# Antibody variants against an ApeI dehydratase-like protein

The target is an ApeI dehydratase-like domain-containing protein from Rhodanobacteraceae, and the sequence used may represent a single domain. The site combines strands and loops near its N terminus with a neighbouring helix.

Target sequence: MNTRHADPLILHEQRDDDGCTLQLQVPVDLACFAGHFPQAPVLPGVAQVAWALRLAASRLGTSPHCREMETLKFQHLLRPGDRVTLTLRHDHTNGKLHFAYREAGTAYSSGRLVLEPHA

Starting antibody Fv: VH: QVQLQQSGPRLVRPSQTLSLTCAISGDSLSTNQSWLSWIRQSPSRGLEWLGRTFSDGLGDNYYAVSVKSRITVNPDTSRNQFTLQLNSVTPEDTALYYCAREPTEDPDAVYFAYWGQGTLVTVSS VL: QSALTQPASVSGSPGQSITISCTGTSSDIGGFDLVSWYQQHPDKAPKVLLYDVSKRPSGVSSRFSGSKSGNTASLTISGLQAEDQADYHCSSFASGNVFVFGGGTKLTVL

The two are predicted to dock like this:
């Protein structure tokens, strides 16, 4: 049984000037799947946002906490074992984190997170 | 063309820190980034993965539970190398130590494509 | 972080096929298709044979094939040759961003 805060499997990473791209695989044994549809497990949107914040924090130095979420889209379901590319971009001027989960031409989710100021 | 060359002491006293270095030639860690690992081998436990770091030194490190409290793996892109430090060693840490690198050309492939020559480290008084 | 289970030894005659098993859990082999196999001759570093359960890197003989069912992965060596005598190790990338290895299997070619 994995913890609720486990990272996704990180297969590979790339850095660019304002962000990073991560090739991920959704773990099959997250605790959230037991309570999030046992017959048809899906990765909750809140877990996708939590991963974006945590992975950006250690890679881009952004705040791990957001105070507001803008333009959230959840267009396709992510399921246990899925491979997906996460792109993260830090908008330094406006204090926002842009994230998108995409794979093989499919857009799964995206959004803009208004970050809390660094403590 | 990519080669991993290990260096470091072969004898370490109990309670001291084991430090090993893996130098990479034929490729640049700053240009072709990848995951870098240390793996050890003993007759009693076979191959045992110890830890993984990404070559740019950013992000997160992941370590085997058995050594997590004592291990640090660090890249050094300016010297095109990475290191293992294992604190507070005991005779149970006696093993053949390998450095290893995952592929750079297929980012979704997760395996150890390149291995160092191995360093036999003995921990004894 | 339990080691994967492999038989300690297997043997076969030249020209035969043999299979080496590697059993794990749903947190490694069962949950992901991230199994790799390594061949190790005496006094040498391991060398990859397969990754992603069944994919062969360039230069690896098609006599080596892999499969998975549930929590068990298998390496099959067909057309067994004397130079196949070696140790064989399985590995899985697993939950928690860790790798686990099997205990290793010594293959003897009779």
């Amino acid at each position: 049984m994995n913890t609720r805060h486990a990272d996704p499997l990180i297969l590979h990473e790339q850095r660019d000037d304002d962000g990073c791209t991560l090739q991920l695989q959704v773990p099959v044994d997250l605790a959230c799947f037991a309570g999030h549809f046992p017959q048809a497990p899906v990765l909750p949107g809140v877990a996708q946002v939590a991963w974006a914040l945590r992975l950006a924090a250690s890679r881009l130095g952004t705040s791990p906490h957001c105070r507001e979420m803008e333009t959230l889209k959840f267009q396709h379901l992510l399921r246990p074992g899925d491979r997906v590319t996460l792109t993260l971009r830090h908008d330094h001027t406006n204090g926002k984190l842009h994230f998108a989960y995409r794979e093989a031409g499919t857009a799964y989710s995206s959004g803009r997170l208004v970050l809390e100021p660094h403590a | 063309q990519v080669q991993l060359q290990q260096s470091g002491p072969r004898l370490v006293r109990p309670s001291q820190t084991l430090s090993l270095t893996c130098a990479i030639s034929g490729d640049s860690l700053s240009t072709n980034q990848s995951w870098l690992s240390w793996i050890r081998q003993s007759p009693s436990r076979g191959l045992e993965w110890l830890g993984r770091t990404f070559s740019d030194g950013l992000g997160d490190n992941y370590y085997a539970v058995s050594v997590k409290s004592r291990i640090t793996v660090n890249p050094d892109t300016s010297r095109n190398q990475f290191t293992l430090q294992l604190n507070s060693v005991t005779p149970e840490d006696t093993a053949l130590y390998y450095c290893a690198r995952e592929p750079t050309e297929d980012p979704d492939a997760v395996y150890f494509a390149y291995w160092g020559q191995g360093t036999l480290v003995t921990v004894s008084s | 972080q339990s080691a994967l289970t492999q038989p300690a030894s297997v043997s076969g005659s030249p020209g035969q096929s043999i299979t080496i098993s590697c059993t794990g859990t749903s947190s490694d082999i069962g949950g992901f298709d991230l199994v790799s196999w390594y061949q190790q001759h005496p006094d040498k570093a391991p060398k990859v044979l397969l990754y992603d359960v069944s994919k062969r890197p360039s230069g690896v003989s098609s006599r080596f094939s892999g499969s998975k069912s549930g929590n068990t992965a298998s390496l099959t060596i067909s057309g067994l040759q004397a130079e196949d005598q070696a140790d064989y190790h399985c590995s899985s990338f697993a939950s928690g961003n860790v790798f686990v290895f099997g205990g290793g299997t010594k293959l003897t070619v009779l």

Every structure and every statement about binding here comes from computation rather than experiment. Antibody residues are marked HC (heavy chain) or LC (light chain) and numbered sequentially along each chain; unmarked residues belong to the target. Each mutant is built from, and compared with, the best design so far, called the reference.

## The CDR3 loops and CDR-L1 along the strands

The first mutant, LC F93Y, changes a CDR-L3 phenylalanine that rests against the target's Leu9 and Leu11. The predicted consequence for complex formation is a loss, and the starting design remains the reference. The tyrosine keeps both leucine contacts and hydrogen-bonds to the Ile10 backbone, but HC Arg52 loses its own bond to that backbone and HC Trp35 loses contact with Glu13. The hydroxyl may compete for a site that is already satisfied.

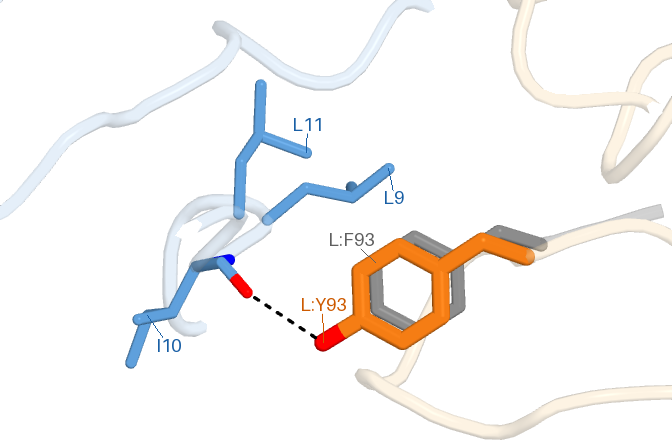
LC F93Y beside Leu9, Ile10 and Leu11, with the old side chain in gray, the new one in orange and target residues in blue. Each close-up shows one of several predicted models, with close polar atoms joined by dashes; the text counts only contacts that most of the models share.

The next mutant combines HC P107H/LC F32W. The proline, in CDR-H3, touches His12, while the phenylalanine, in CDR-L1, lies against Leu9, Gln25, Pro27 and Val28. Predicted affinity is essentially unchanged, and neither change is kept. The histidine adds a hydrogen bond to His12, and the tryptophan extends to Val26. Elsewhere, HC Gln33 bonds to the Arg15 backbone and HC Asp108 forms a salt bridge with Arg83. These added contacts do not explain the tie.

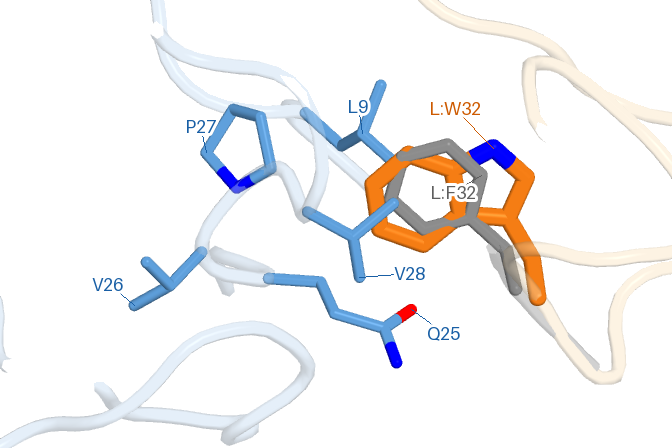
LC F32W among the target's Leu9, Gln25, Val26, Pro27 and Val28.

HC P107K replaces the same proline beside His12, this time alone. Against the reference, the advantage in modelled binding goes to the mutant, which becomes the new reference. The lysine maintains contact with His12 and also reaches Gln23. No salt bridge is seen for it, so the benefit plausibly comes from a long, flexible side chain lying across the strands.

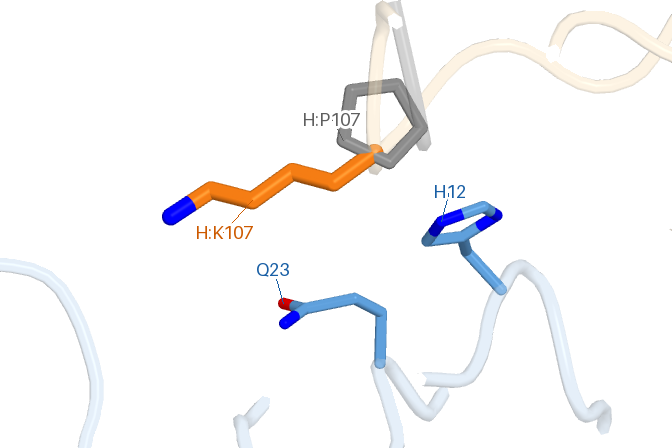
HC P107K with the target's His12 and Gln23.

## CDR-H1 and CDR-H2 between strand and helix

HC W35Y changes a CDR-H1 tryptophan that, in the current reference, leans on Glu13. The computed effect on complex formation is a gain, and the change is carried forward. The tyrosine contacts both Ile10 and Glu13 and forms a hydrogen bond with the latter. Its smaller ring probably fits well beside the isoleucine while presenting a hydroxyl to the acidic side chain.

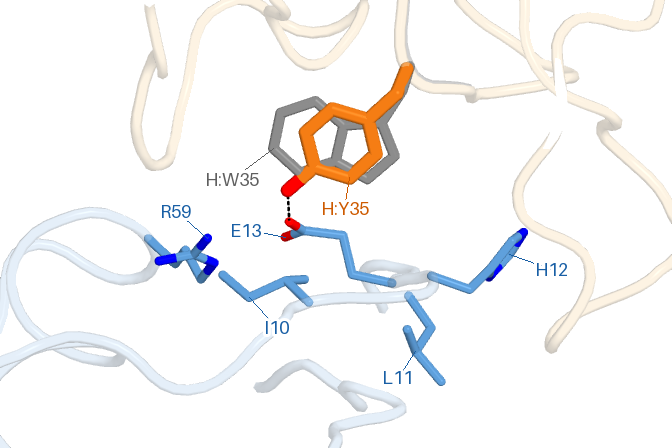
HC W35Y beside the target strand from Ile10 to Glu13, with Arg59 also drawn.

HC Y35F/R52Y removes that hydroxyl and also replaces the CDR-H2 arginine that bonds to the Ile10 backbone. Expected affinity is greatly reduced, so the reference stands. The mutant cannot be placed reliably on the target, leaving its contacts unknown. Loss of polar anchoring or crowding by the new ring could be responsible, but the effects of the two changes cannot be separated.

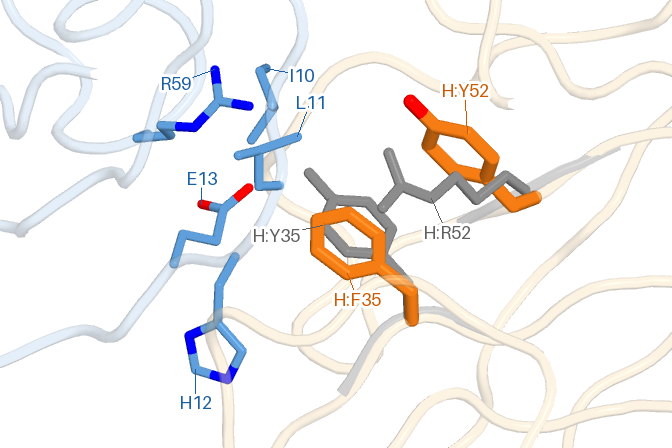
HC Y35F/R52Y laid onto the earlier design's pose, near the target's Ile10 to Glu13 and Arg59.

HC D60Y alters a CDR-H2 aspartate that forms salt bridges with Arg54 and Arg59 and a hydrogen bond with Ser58, while sitting near the similarly charged Asp7. In predicted binding, the reference holds a large advantage, and the change is discarded. No dependable model of the complex emerges. A bulky, neutral tyrosine cannot form those salt bridges, which suggests that pairing with the helix arginines outweighs any repulsion from Asp7.

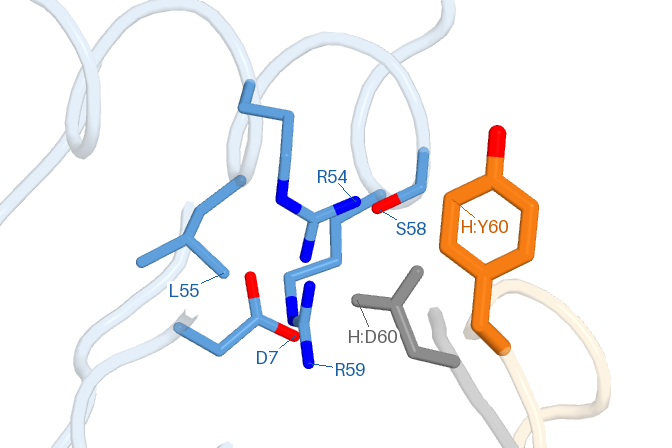
HC D60Y superimposed on the earlier design's pose, with the target's Asp7, Arg54, Leu55, Ser58 and Arg59.

HC G59S adds a side chain to the adjacent glycine, whose backbone hydrogen-bonds to that of Ser58. It makes no appreciable difference to modelled complex formation, and the glycine stays. The serine bonds to Glu13 and Arg59 instead, while HC Tyr35 loses contact with Ile10. The new interactions appear roughly to offset those given up.

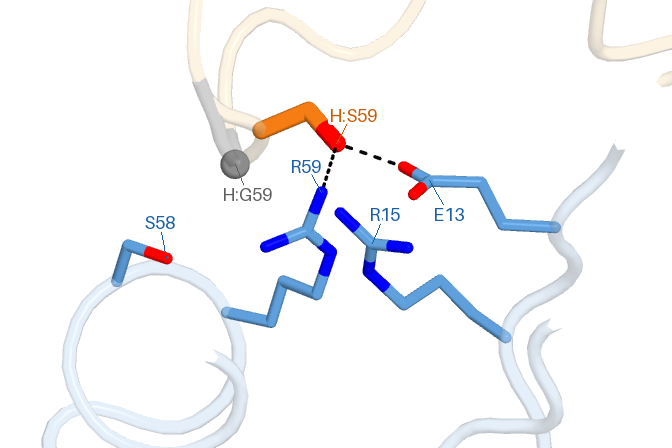
HC G59S amid the target's Glu13, Arg15, Ser58 and Arg59.

## The flanks of the strand surface

In HC Q33W/LC F32Y, the original glutamine only grazes Gln14 and Arg15. The phenylalanine covers Leu9, Gln25, Pro27 and Val28, and its backbone bonds to Gln25. Predicted affinity improves, and both changes enter the reference. The tryptophan lies against Gln14 and Arg15, while the tyrosine preserves the phenylalanine's packing and now bonds to the Val28 backbone. Broader coverage by the indole and polar anchoring by the hydroxyl are both plausible contributions, although neither change can be credited alone.

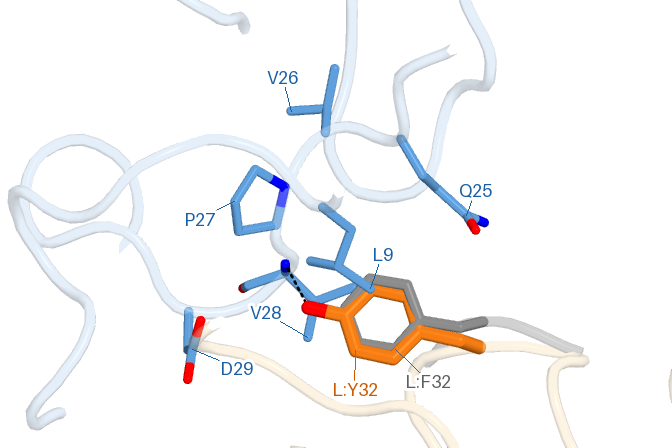
LC F32Y against the target's Leu9 and the segment from Gln25 to Asp29.

HC P103Y/LC S26V changes two peripheral residues, a CDR-H3 proline that brushes His12 and a CDR-L1 serine just within reach of Val28. The comparison with the reference is a tie in computed binding, and neither is retained. The tyrosine finds no persistent partner and the valine remains marginal, so both probably sit too far out to contribute much.

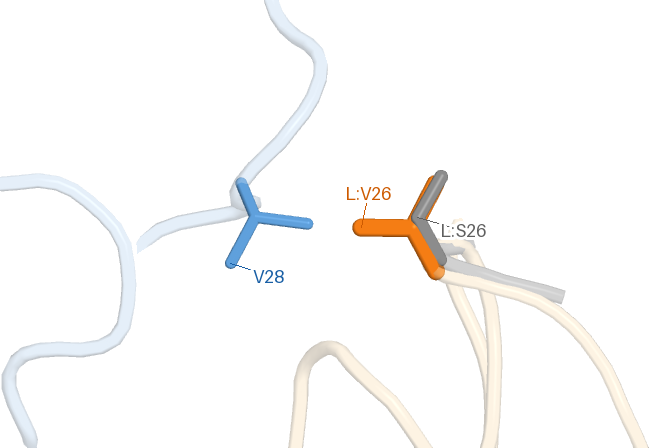
LC S26V near the target's Val28.

## CDR-H2 and its backbone contacts

HC G59D returns to the glycine that pairs with the Ser58 backbone. The predicted result for complex formation is a loss, so the change is dropped. The aspartate makes only glancing contact with Ser58, and HC Tyr35 separates from Ile10. HC Leu58 trades its backbone bond to Arg15 for packing, and the HC Lys107 backbone gains a bond to His12. Since serine is tolerated here, the likely problem is that aspartate gives up the Ser58 bond without forming replacements of its own.

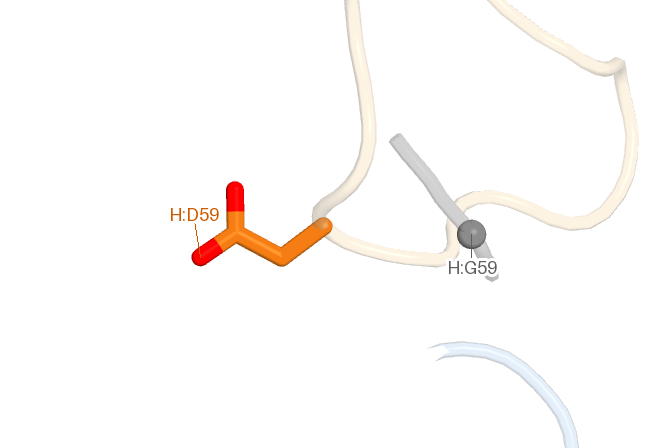
HC G59D with the old binder laid onto the new pose, where no target residue is near enough to be drawn.

HC L58I moves the branch point of a leucine whose backbone bonds to Arg15. Expected affinity is about the same, and the leucine remains. The isoleucine preserves the bond and adds packing against Arg15 and Arg59. This position may act mainly through its backbone, which either isomer supplies.

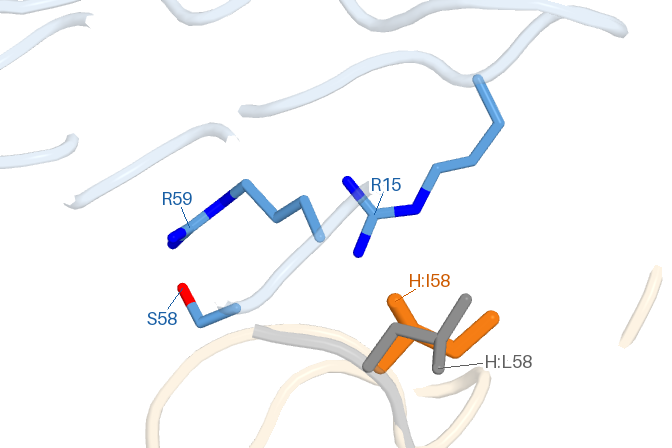
HC L58I beside the target's Arg15, Ser58 and Arg59.

HC R52K keeps the positive charge but shortens the side chain that bonds to the Ile10 backbone. Mutant and reference are about level in modelled binding, so the arginine is retained. The lysine has no lasting contact with the target, and both HC Tyr35 and HC Tyr62 lose their packing on Ile10. The contacts do not account for the tie, although it suggests that the arginine's bond is dispensable.

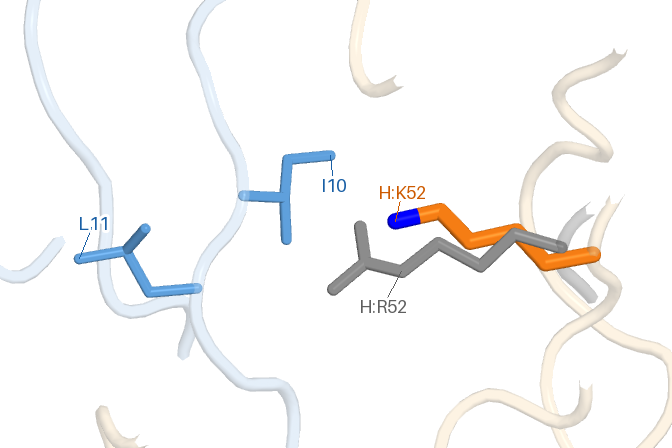
HC R52K near the target's Ile10 and Leu11.

## The CDR1 loops at Leu11 and Arg15

LC L34D puts a carboxylate in place of a CDR-L1 leucine that sits against Leu11. The computed consequence for complex formation is a large loss, and the reference is kept. The antibody adopts a different pose, in which the aspartate forms a salt bridge with Arg83 and no longer contacts Leu11. A charge is probably costly to bury against this nonpolar surface, and the new ion pair does not appear to compensate.

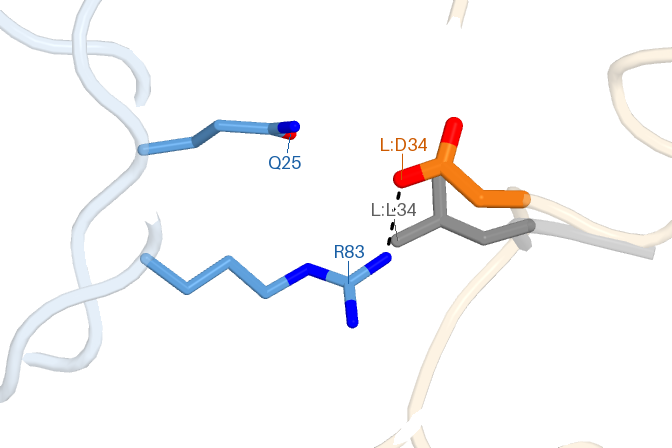
LC L34D with the old binder laid onto the new pose, showing the target's Gln25 and Arg83.

HC W33R replaces the tryptophan lying on Gln14 and Arg15. Predicted affinity is effectively unchanged, and the tryptophan stays. The arginine contacts only Arg15, and the salt bridge between HC Asp108 and Arg83 disappears. Its long chain and flat guanidinium group may substitute for the ring despite the like charges.

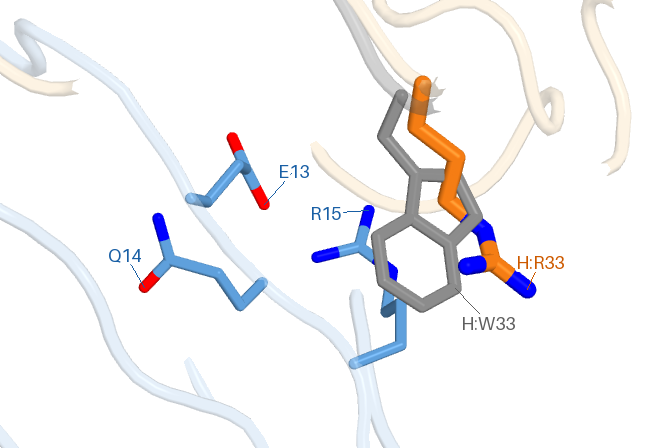
HC W33R beside the target's Glu13, Gln14 and Arg15.

## The interface as a whole

The best design carries HC Q33W/W35Y/P107K and LC F32Y. Its predicted binding is far better than that of the start, and its interface is modelled with confidence.

Final sequence: VH: QVQLQQSGPRLVRPSQTLSLTCAISGDSLSTNWSYLSWIRQSPSRGLEWLGRTFSDGLGDNYYAVSVKSRITVNPDTSRNQFTLQLNSVTPEDTALYYCAREPTEDKDAVYFAYWGQGTLVTVSS VL: QSALTQPASVSGSPGQSITISCTGTSSDIGGYDLVSWYQQHPDKAPKVLLYDVSKRPSGVSSRFSGSKSGNTASLTISGLQAEDQADYHCSSFASGNVFVFGGGTKLTVL

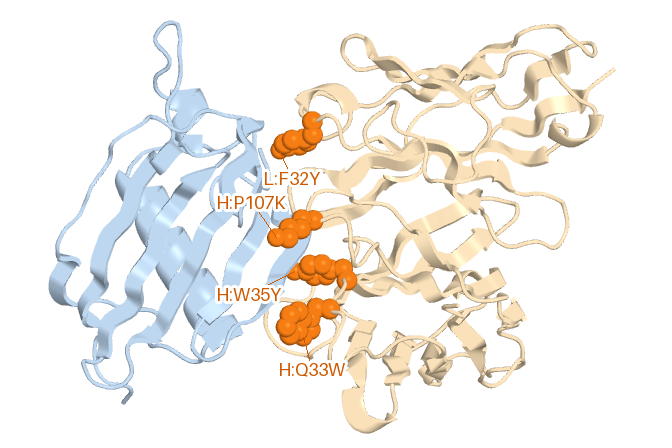
The whole final complex, with the target in pale blue, the antibody in pale orange and side chains that differ from the start as orange spheres.

The predictions favor nonpolar cover over the target's Leu9 and Leu11, supplied by LC Leu34, LC Phe93 and HC Val110, together with an acidic HC Asp60 facing Arg54 and Arg59. Along the strands, they prefer HC Tyr35, whose hydroxyl can meet Glu13, and the long HC Lys107 beside His12. HC Trp33 and LC Tyr32 are favored as a pair, though arginine serves about as well as that tryptophan. HC Asp56 pairs with Arg15, and LC Asn97 bonds to the backbone of Pro8 and Ile10, but neither is tested by a change.

Lysine at HC 52, isoleucine at HC 58 and serine at HC 59 are tolerated without computed benefit. The predictions disfavor aspartate at LC 34 or HC 59, tyrosine at LC 93 or HC 60, and the combination HC Y35F/R52Y. Overall, they favor a binder that keeps the leucine patch covered and the helix arginines paired, and that adds hydrogen bonds without displacing those of neighbouring residues.